Reading a helical interface on PPP2R1A, one variant at a time

The part of PPP2R1A covered by this binder is formed by two neighboring helices and the loop between them. Its middle is largely greasy, with leucine, methionine, cysteine, phenylalanine and valine side chains, while acidic residues line one side. PPP2R1A is a scaffold subunit of protein phosphatase 2A. The binder is a 67-residue minibinder, built mostly from helices.

Target, PPP2R1A (Digenea), possibly one domain of the protein: MSSELADESLFLIAIFVDELRNDKMQTRLASVKKLNTIALALEPERTRNELIPFLAEIIYHEDEVLREMAQQLAEFVPLVGGSEYVHCLLPPLEGLASVEEEHMIMPCACFTGFVKYT
Starting binder: LSEAAKNMSLEDLRRYLKILRKQIKFLRRKGNKSKEEREMLEEFEEAFKEAKILFKEKEKEEAKKKN

The two are predicted to dock like this:
């Protein structure tokens, strides 16, 4: 039973990752909007170990997805277990900061929240 | 030093410094900065100085452990 619950959490992450790869922006955006809910359901340890690594690999083609990801990640410090674990957010934050300069202000605003924990 | 900074490895600190440097460069080059953007730049510059000091301290600690 416990093993099956862990497997269902992995299916939740797999479905989420699949939706992020959808050709339609609206599907990807809807998926990103669920991130806080998914992280709450996984609890901090699984969020750190199982969800965060996928977030580091996202490439941002649309301002709408970038903006939503920045908003979601700005709230992630409690979701990963607090300031003790905030370093796990550095790879996805670097991904946000890899955008062209015309789009950098949203990643900067997100990073301000992160800096206050360090 | 905050508790978060204590848990950062050398690689974490390198990544943190890299992000800060890129965003500081962006903010310095941006014209007509708002008050919020100027405050952000000051905050990032201060964080960069502090993180650089911590990086050098951890480099020393790592060197001592290898000896």
């Amino acid at each position: 039973m416990s093993s099956e619950l862990a497997d269902e959490s992995l299916f939740l992450i797999a479905i989420f990752v699949d939706e992020l790869r959808n050709d339609k922006m609206q599907t990807r955006l809807a998926s990103v909007k669920k991130l806080n809910t998914i992280a709450l359901a996984l609890e901090p340890e699984r969020t750190r170990n199982e969800l965060i690594p996928f977030l580091a690999e996202i490439i941002y083609h649309e301002d709408e997805v970038l903006r939503e990801m920045a908003q979601q990640l700005a709230e992630f410090v409690p979701l990963v277990g607090g300031s003790e674990y905030v370093h796990c957010l550095l790879p996805p934050l670097e991904g946000l900061a890899s955008v062209e300069e015309e789009h950098m202000i949203m990643p900067c605003a997100c990073f301000t929240g992160f800096v206050k924990y360090t | 030093l905050s508790e978060a900074a204590k848990n950062m490895s050398l690689e974490d600190l390198r990544r943190y410094l890299k992000i800060l440097r890129k965003q500081i460069k962006f903010l310095r080059r941006k014209g007509n900065k708002s008050k919020e953007e100027r405050e952000m730049l000051e905050e990032f510059e201060e964080a960069f100085k502090e993180a650089k000091i911590l990086f050098k301290e951890k480099e020393k600690e790592e060197a001592k452990k290898k000896n």

All structures and outcomes here are computed: a prediction model judged each change in binding, and nothing was measured in the lab.

In the starting model, binder helix 2 runs across the middle of the site. Its Ile19, Leu20, Gln23 and Phe26 meet target residues including Leu93, Phe111, Cys108 and Met104. Binder Arg15 and Lys18 pair with target Glu94, and binder Arg29 pairs with target Glu101. Helix 3 adds Phe44, which touches target Cys108, Phe111, Thr112 and Val115. Each variant below was built on the current lead, which was replaced only when a variant was predicted to bind better.

1. The first variant changed two helix 2 residues, Leu20 to Trp and Gln23 to Met. Predicted affinity fell, so the starting design remained the current lead. Leu20 had touched target Phe111; Trp20 kept that contact and added Val115. Met23 kept Cys108 and Phe111 and added Pro107. Elsewhere, binder Ser2 lost its contact and hydrogen bond with target Thr118, and Arg15 lost Pro91. The larger local contacts do not explain the fall, though the losses elsewhere may have contributed.

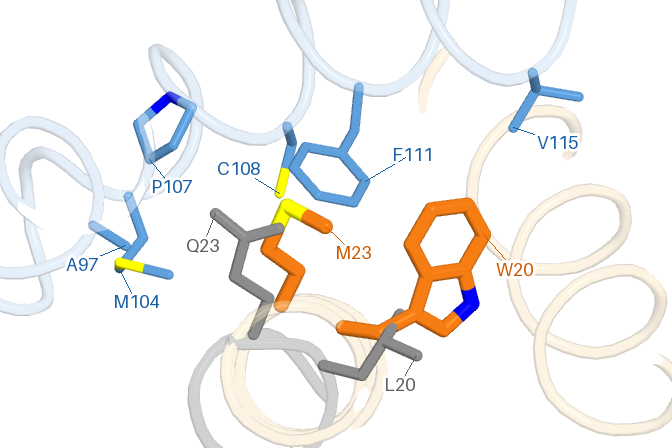
Binder changes Leu20 to Trp and Gln23 to Met beside target Phe111, Cys108, Pro107 and Val115, with the old side chains in gray, the new ones in orange and the target in blue. The close-ups each come from a single predicted structure, whose polar contacts are dashed; some don't hold up in repeat predictions, and the text doesn't count them.

2. The next variant changed Lys18 to Arg in helix 2 and Lys30 to Arg in the loop that follows. Predicted affinity rose, and both changes were carried into the new current lead. Lys18 had formed a salt bridge with target Glu94, and Arg18 formed one too. Position 30 had no steady target contact before or after. Arginine keeps the positive charge that suits Glu94, but the contact list alone does not show why it was predicted to do better than lysine.

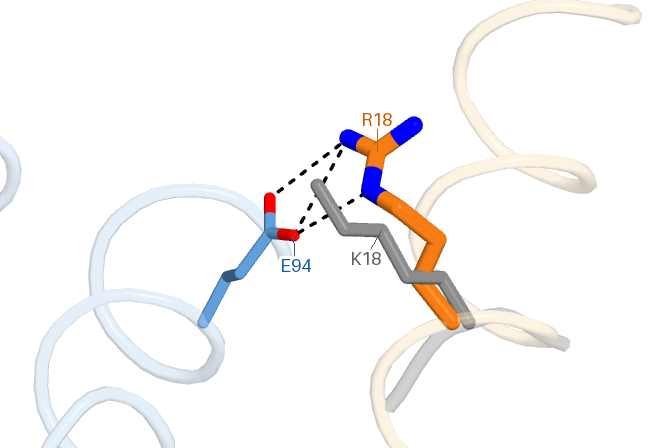
Binder change Lys18 to Arg beside target Glu94.

3. Four changes came together: Asp12 to Glu and Lys22 to Glu in helix 2, and Glu43 to Asp and Ala47 to Val in helix 3. Predicted affinity fell sharply, and the current lead stood. Glu12 still met target His87 and Leu90, and Val47 gained a firmer contact with Val115. Asp43, however, lost Val115. Lys22 had hydrogen-bonded to the backbone of target Ala97 and touched Met104; Glu22 lost both and sat near Glu101. Repulsion between those two negative charges probably hurt, although the four effects cannot be separated.

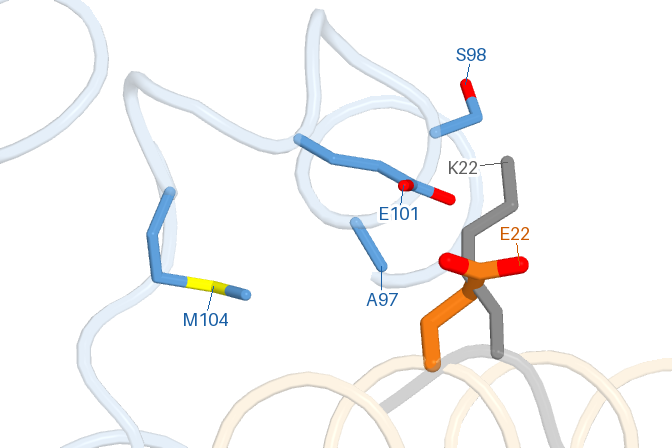
Binder change Lys22 to Glu near target Ala97, Met104 and Glu101.

4. This variant changed Ile19 to Met in helix 2 and Arg30 to Ser in the loop. Predicted affinity dropped by a large margin, leaving the current lead in place. Ile19 had rested against target Leu93, Glu94 and Phe111, whereas Arg30 had no steady contact. The variant's placement on the target was too uncertain to read new contacts from. Since methionine is also nonpolar, loss of greasy character is not an obvious cause, and the result remains unexplained.

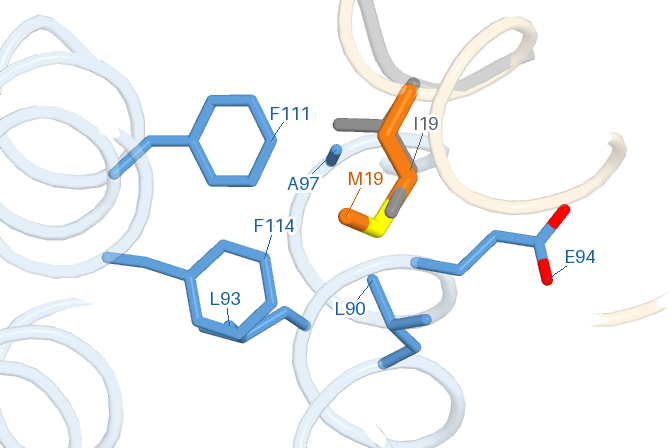
Binder change Ile19 to Met near target Leu93, Glu94 and Phe111.

5. Two helix 2 residues changed next, Asp12 to Leu and Lys22 to Ala. Predicted affinity again fell far, and neither change was kept. Asp12 had touched target His87 and Leu90, while Lys22 had reached the backbone of Ala97 and the side chain of Met104. No dependable pose emerged for the variant. Alanine's short side chain cannot make the hydrogen bond that Lys22 made, which may be part of the loss, but Leu12 could also have contributed.

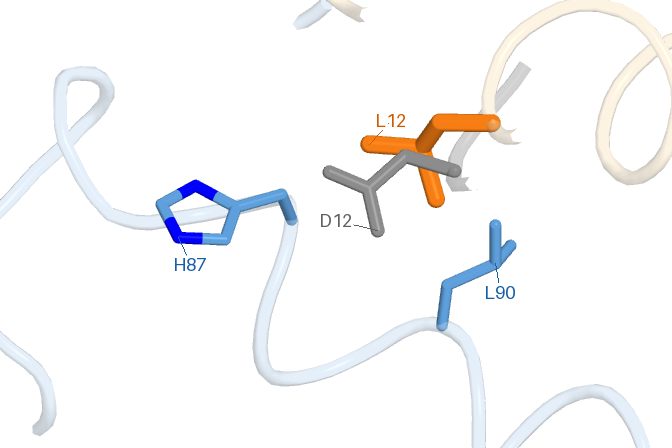
Binder change Asp12 to Leu beside target His87 and Leu90.

6. A broader variant changed Ala5 to Arg in helix 1, Asp12 to Leu and Lys22 to Glu in helix 2, and Ala47 to Leu in helix 3. Predicted affinity fell steeply, so the current lead was unchanged. Ala5 had no steady target contact, and Ala47 only grazed Val115. Asp12 and Lys22 had the contacts described above. The variant's position was again unclear, so its new contacts cannot be trusted. Placing a negative charge at position 22, near acidic target residues, is a plausible but unproven cause.

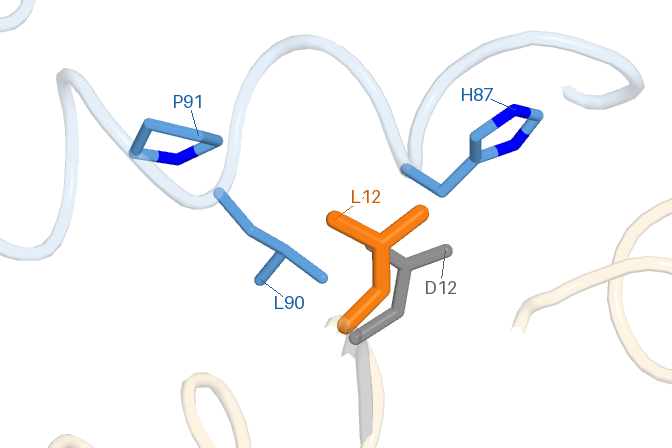
Binder change Asp12 to Leu near target His87, Leu90 and Pro91, with the variant laid onto the earlier design's pose.

7. In helix 2, Asp12 became Ser and Phe26 became Gln. Predicted affinity fell, and the current lead held. Phe26 had filled a patch formed by target Glu101, Met104, Ile105 and Cys108. Gln26 made only weak contacts with Met104, Met106 and Cys108, while Ser12 met His87 and Leu90 only lightly. Lys22 also lost Ala97 and Met104. Swapping an aromatic ring for a polar side chain probably weakened the greasy contact, although Ser12 changed at the same time.

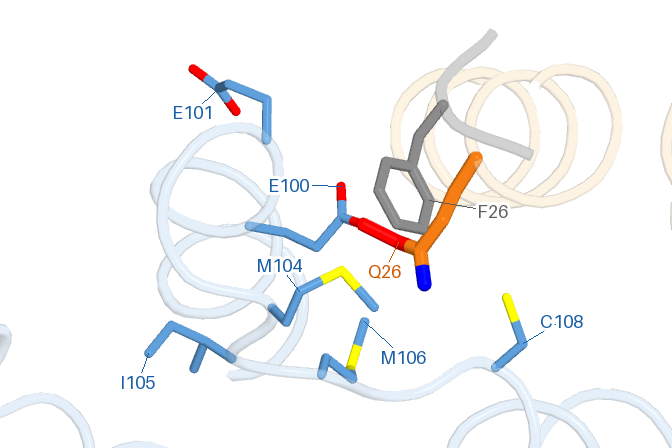
Binder change Phe26 to Gln near target Glu101, Met104, Ile105, Met106 and Cys108.

8. This variant changed Ala5 to Leu in helix 1, with Glu43 to Met, Lys58 to Arg and Lys65 to Arg in helix 3. Predicted affinity rose, and all four changes entered the new current lead. Leu5 gained contact with target Thr118. Glu43 had touched only Val115; Met43 reached Thr112, Val115 and Lys116. Positions 58 and 65 had no steady target contact in either design. The added nonpolar contact at positions 5 and 43 likely helped, but no single change can take the credit.

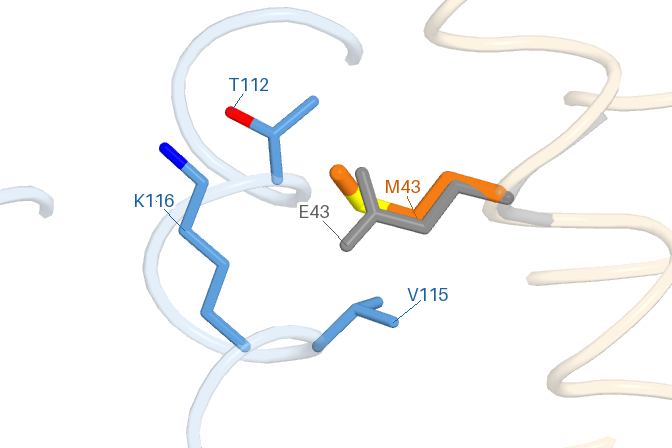
Binder change Glu43 to Met beside target Thr112, Val115 and Lys116.

9. Four residues changed: Ser2 to Asp near the start of the chain, Arg15 to Glu and Leu20 to Ser in helix 2, and Phe44 to Asn in helix 3. Predicted affinity fell sharply, and the current lead stayed. Ser2 had touched target Thr118, Arg15 had paired with Glu94, Leu20 had met Phe111, and Phe44 had covered Cys108, Phe111, Thr112 and Val115. The variant had no reliable pose. Losing a favorable charge and two greasy side chains together plausibly explains the size of the fall.

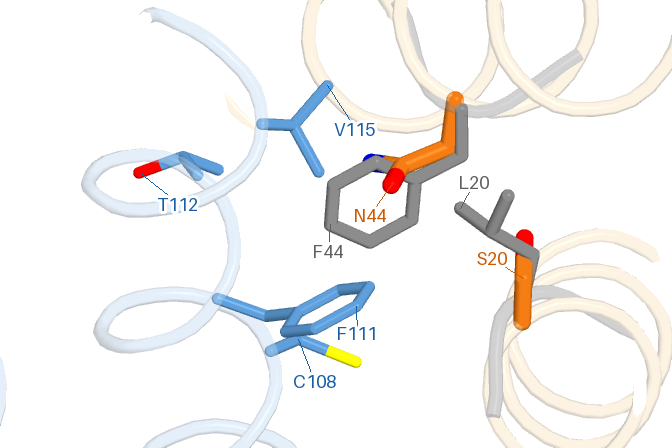
Binder changes Leu20 to Ser and Phe44 to Asn near target Cys108, Phe111, Thr112 and Val115, with the variant laid onto the earlier design's pose.

10. Here Leu5 became Glu in helix 1, Asp12 became Glu and Lys22 became Tyr in helix 2, and Phe44 became Tyr in helix 3. Predicted affinity fell by a wide margin, and none of the four was kept. Tyr44 gained hydrogen bonds with target Cys108 and Thr112 but lost its side-chain contact with Cys108. Tyr22 touched Ala97 and Ser98 without Lys22's hydrogen bond or its Met104 contact. Glu5 barely met Thr118, and Glu12 lost Leu90. New polar contacts evidently did not make up for the combined changes.

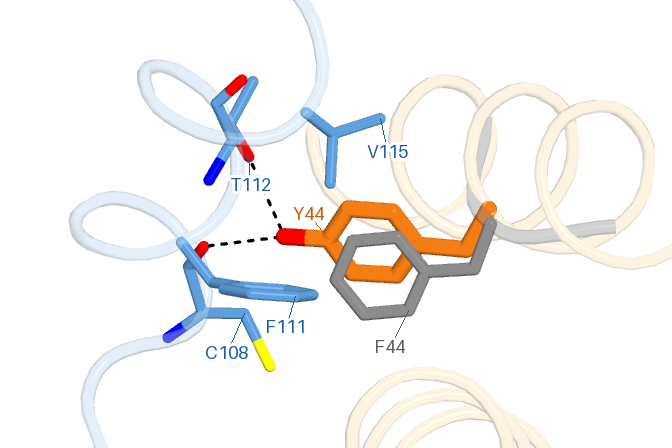
Binder change Phe44 to Tyr beside target Cys108, Phe111, Thr112 and Val115.

11. Two helix 2 changes followed, Ile19 to Met and Gln23 to Lys. Predicted affinity dropped heavily, so the current lead remained. Met19 kept target Leu93, Glu94 and Phe111 and added Ala97. Lys23 gained a salt bridge with Glu100 and a hydrogen bond to the backbone of Met106, but lost Met104. Farther away, binder Ser2 and Leu5 lost Thr118, and Asp12 lost His87. The new local contacts look favorable, so they do not account for the fall.

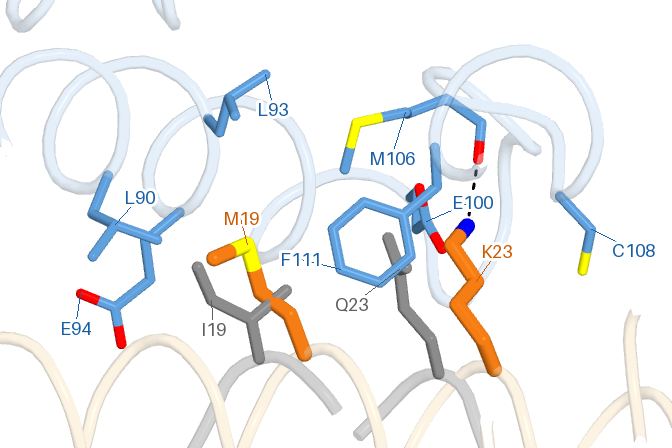
Binder changes Ile19 to Met and Gln23 to Lys near target Leu93, Glu94, Glu100, Met106 and Phe111.

12. Ser2, near the start of the chain, was changed to Gln, and Gln23 in helix 2 to Tyr. Predicted affinity fell, and the current lead carried on. Gln2 lost the contact with target Thr118. Tyr23 kept Cys108 and Phe111, gained Ala97 and Pro107, and gave up Met104. The larger aromatic side chain therefore had plenty to touch, and the contacts do not show clearly why the pair did worse.

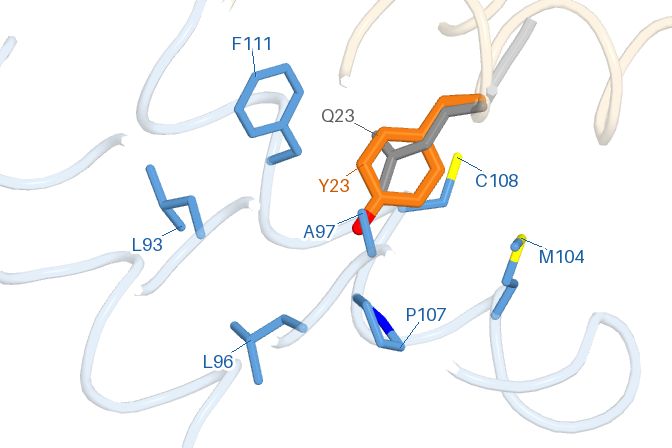
Binder change Gln23 to Tyr near target Ala97, Met104, Pro107, Cys108 and Phe111.

13. The changes were Leu5 to Ala in helix 1, Asp12 to Glu and Ile19 to Met in helix 2, and Glu50 to Met in helix 3. Predicted affinity fell far below that of the current lead, which was retained. Ala5 lost target Thr118, and Glu12 kept His87 but not Leu90. Met19 again held Leu93, Glu94 and Phe111 while adding Ala97; position 50 touched nothing steadily. Alanine's smaller nonpolar surface may have cost something at position 5, but the group result has no single clear cause.

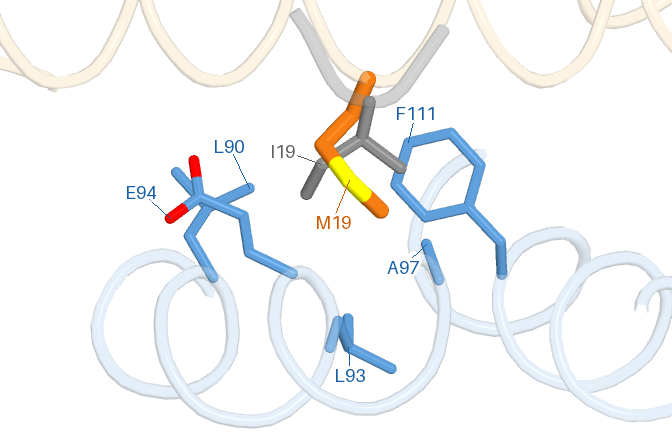
Binder change Ile19 to Met beside target Leu93, Glu94, Ala97 and Phe111.

14. In helix 2, Asp12 was changed to Phe and Arg29 to Tyr. Predicted affinity fell strongly, and the current lead was not replaced. Phe12 still met target His87 and Leu90. Arg29 had formed a salt bridge with Glu101, while Tyr29 made no steady target contact. Losing that charge pairing is a likely contributor, since tyrosine is normally uncharged, but the effect of Phe12 was not tested separately.

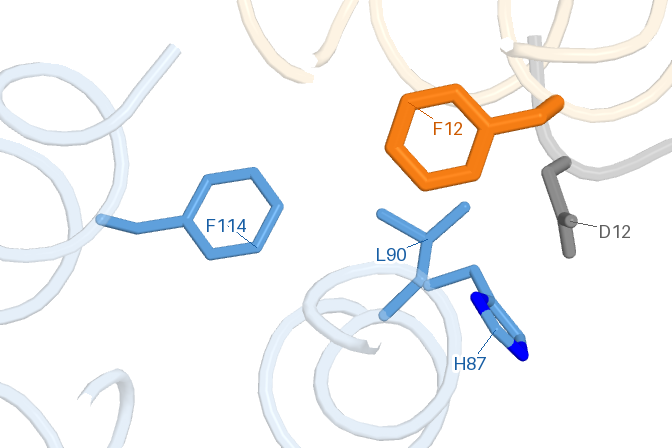
Binder change Asp12 to Phe beside target His87, Leu90 and Phe114.

15. This variant changed Asn7 to Gln in helix 1 and Phe26 to Arg in helix 2. Predicted affinity fell, and the current lead survived. Gln7 kept its contact with target Glu84. Arg26 gained a salt bridge with Glu101 and a hydrogen bond to the backbone of Met106, but lost Ile105. Lys22 also lost its hydrogen bond to Ala97. The new charge pairing may not have repaid the loss of a nonpolar aromatic side chain.

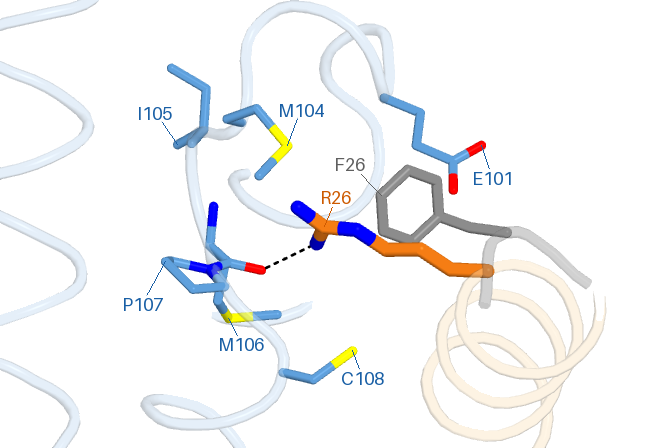
Binder change Phe26 to Arg near target Glu101, Met104, Ile105, Met106 and Cys108.

16. Lys22 in helix 2 became Val, and Phe44 in helix 3 became Ile. Predicted affinity fell sharply, and neither change was adopted. Val22 touched target Ala97 and Glu100 but lost the hydrogen bond to Ala97 and the contact with Met104. Ile44 barely reached Val115, where Phe44 had also covered Cys108, Phe111 and Thr112. The smaller, nonaromatic side chain probably left part of that patch uncovered, while the loss of Lys22 may have added to the damage.

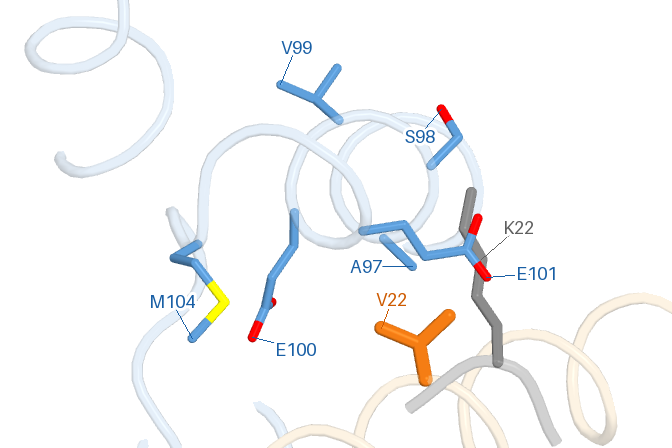
Binder change Lys22 to Val near target Ala97, Glu100, Glu101 and Met104.

The overall best design was therefore the one reached with Ala5 to Leu, Lys18 to Arg, Lys30 to Arg, Glu43 to Met, Lys58 to Arg and Lys65 to Arg. Its predicted affinity was far higher than that of the starting design.

Final binder: LSEALKNMSLEDLRRYLRILRKQIKFLRRRGNKSKEEREMLEMFEEAFKEAKILFKEREKEEAKRKN

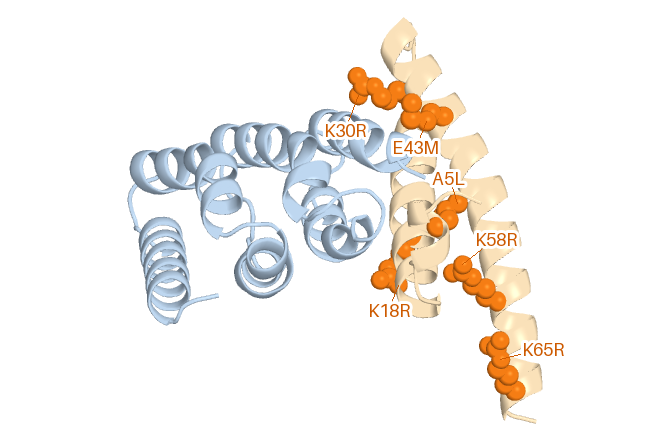
The whole final complex, with the target in pale blue, the binder in pale orange and the side chains that differ from the start shown as orange spheres.

What this target wants from a binder

The predictions favor a greasy center with well-placed positive charges around it. On the binder, Phe44 and Phe26 cover much of the target patch around Cys108, Phe111 and Met104. Every replacement tried at either position came in a losing variant, including those that gained hydrogen bonds or a salt bridge. Large nonpolar aromatic side chains are the safer choice there. Ile19 and Leu20 also belong to this center, and closely related nonpolar residues were not safe substitutes in the combinations tried.

Around the center, charge matters. Arginine at positions 15 and 18 suits target Glu94, and Arg29 suits Glu101. Lys22 combines a positive charge with a hydrogen bond to the backbone of Ala97; glutamate, alanine, tyrosine and valine there all appeared in losing variants. Negative charge facing the acidic side is best avoided.

At the edges, Leu5 near Thr118 and Met43 near Thr112, Val115 and Lys116 were part of a predicted gain. Asp12 and Gln23 are best left alone, since every change tried at them accompanied a fall, even when contacts were kept or added. All of these variants combined changes, so these are preferences, not proof about single residues. The broader lesson is that a new contact is not automatically a better interface.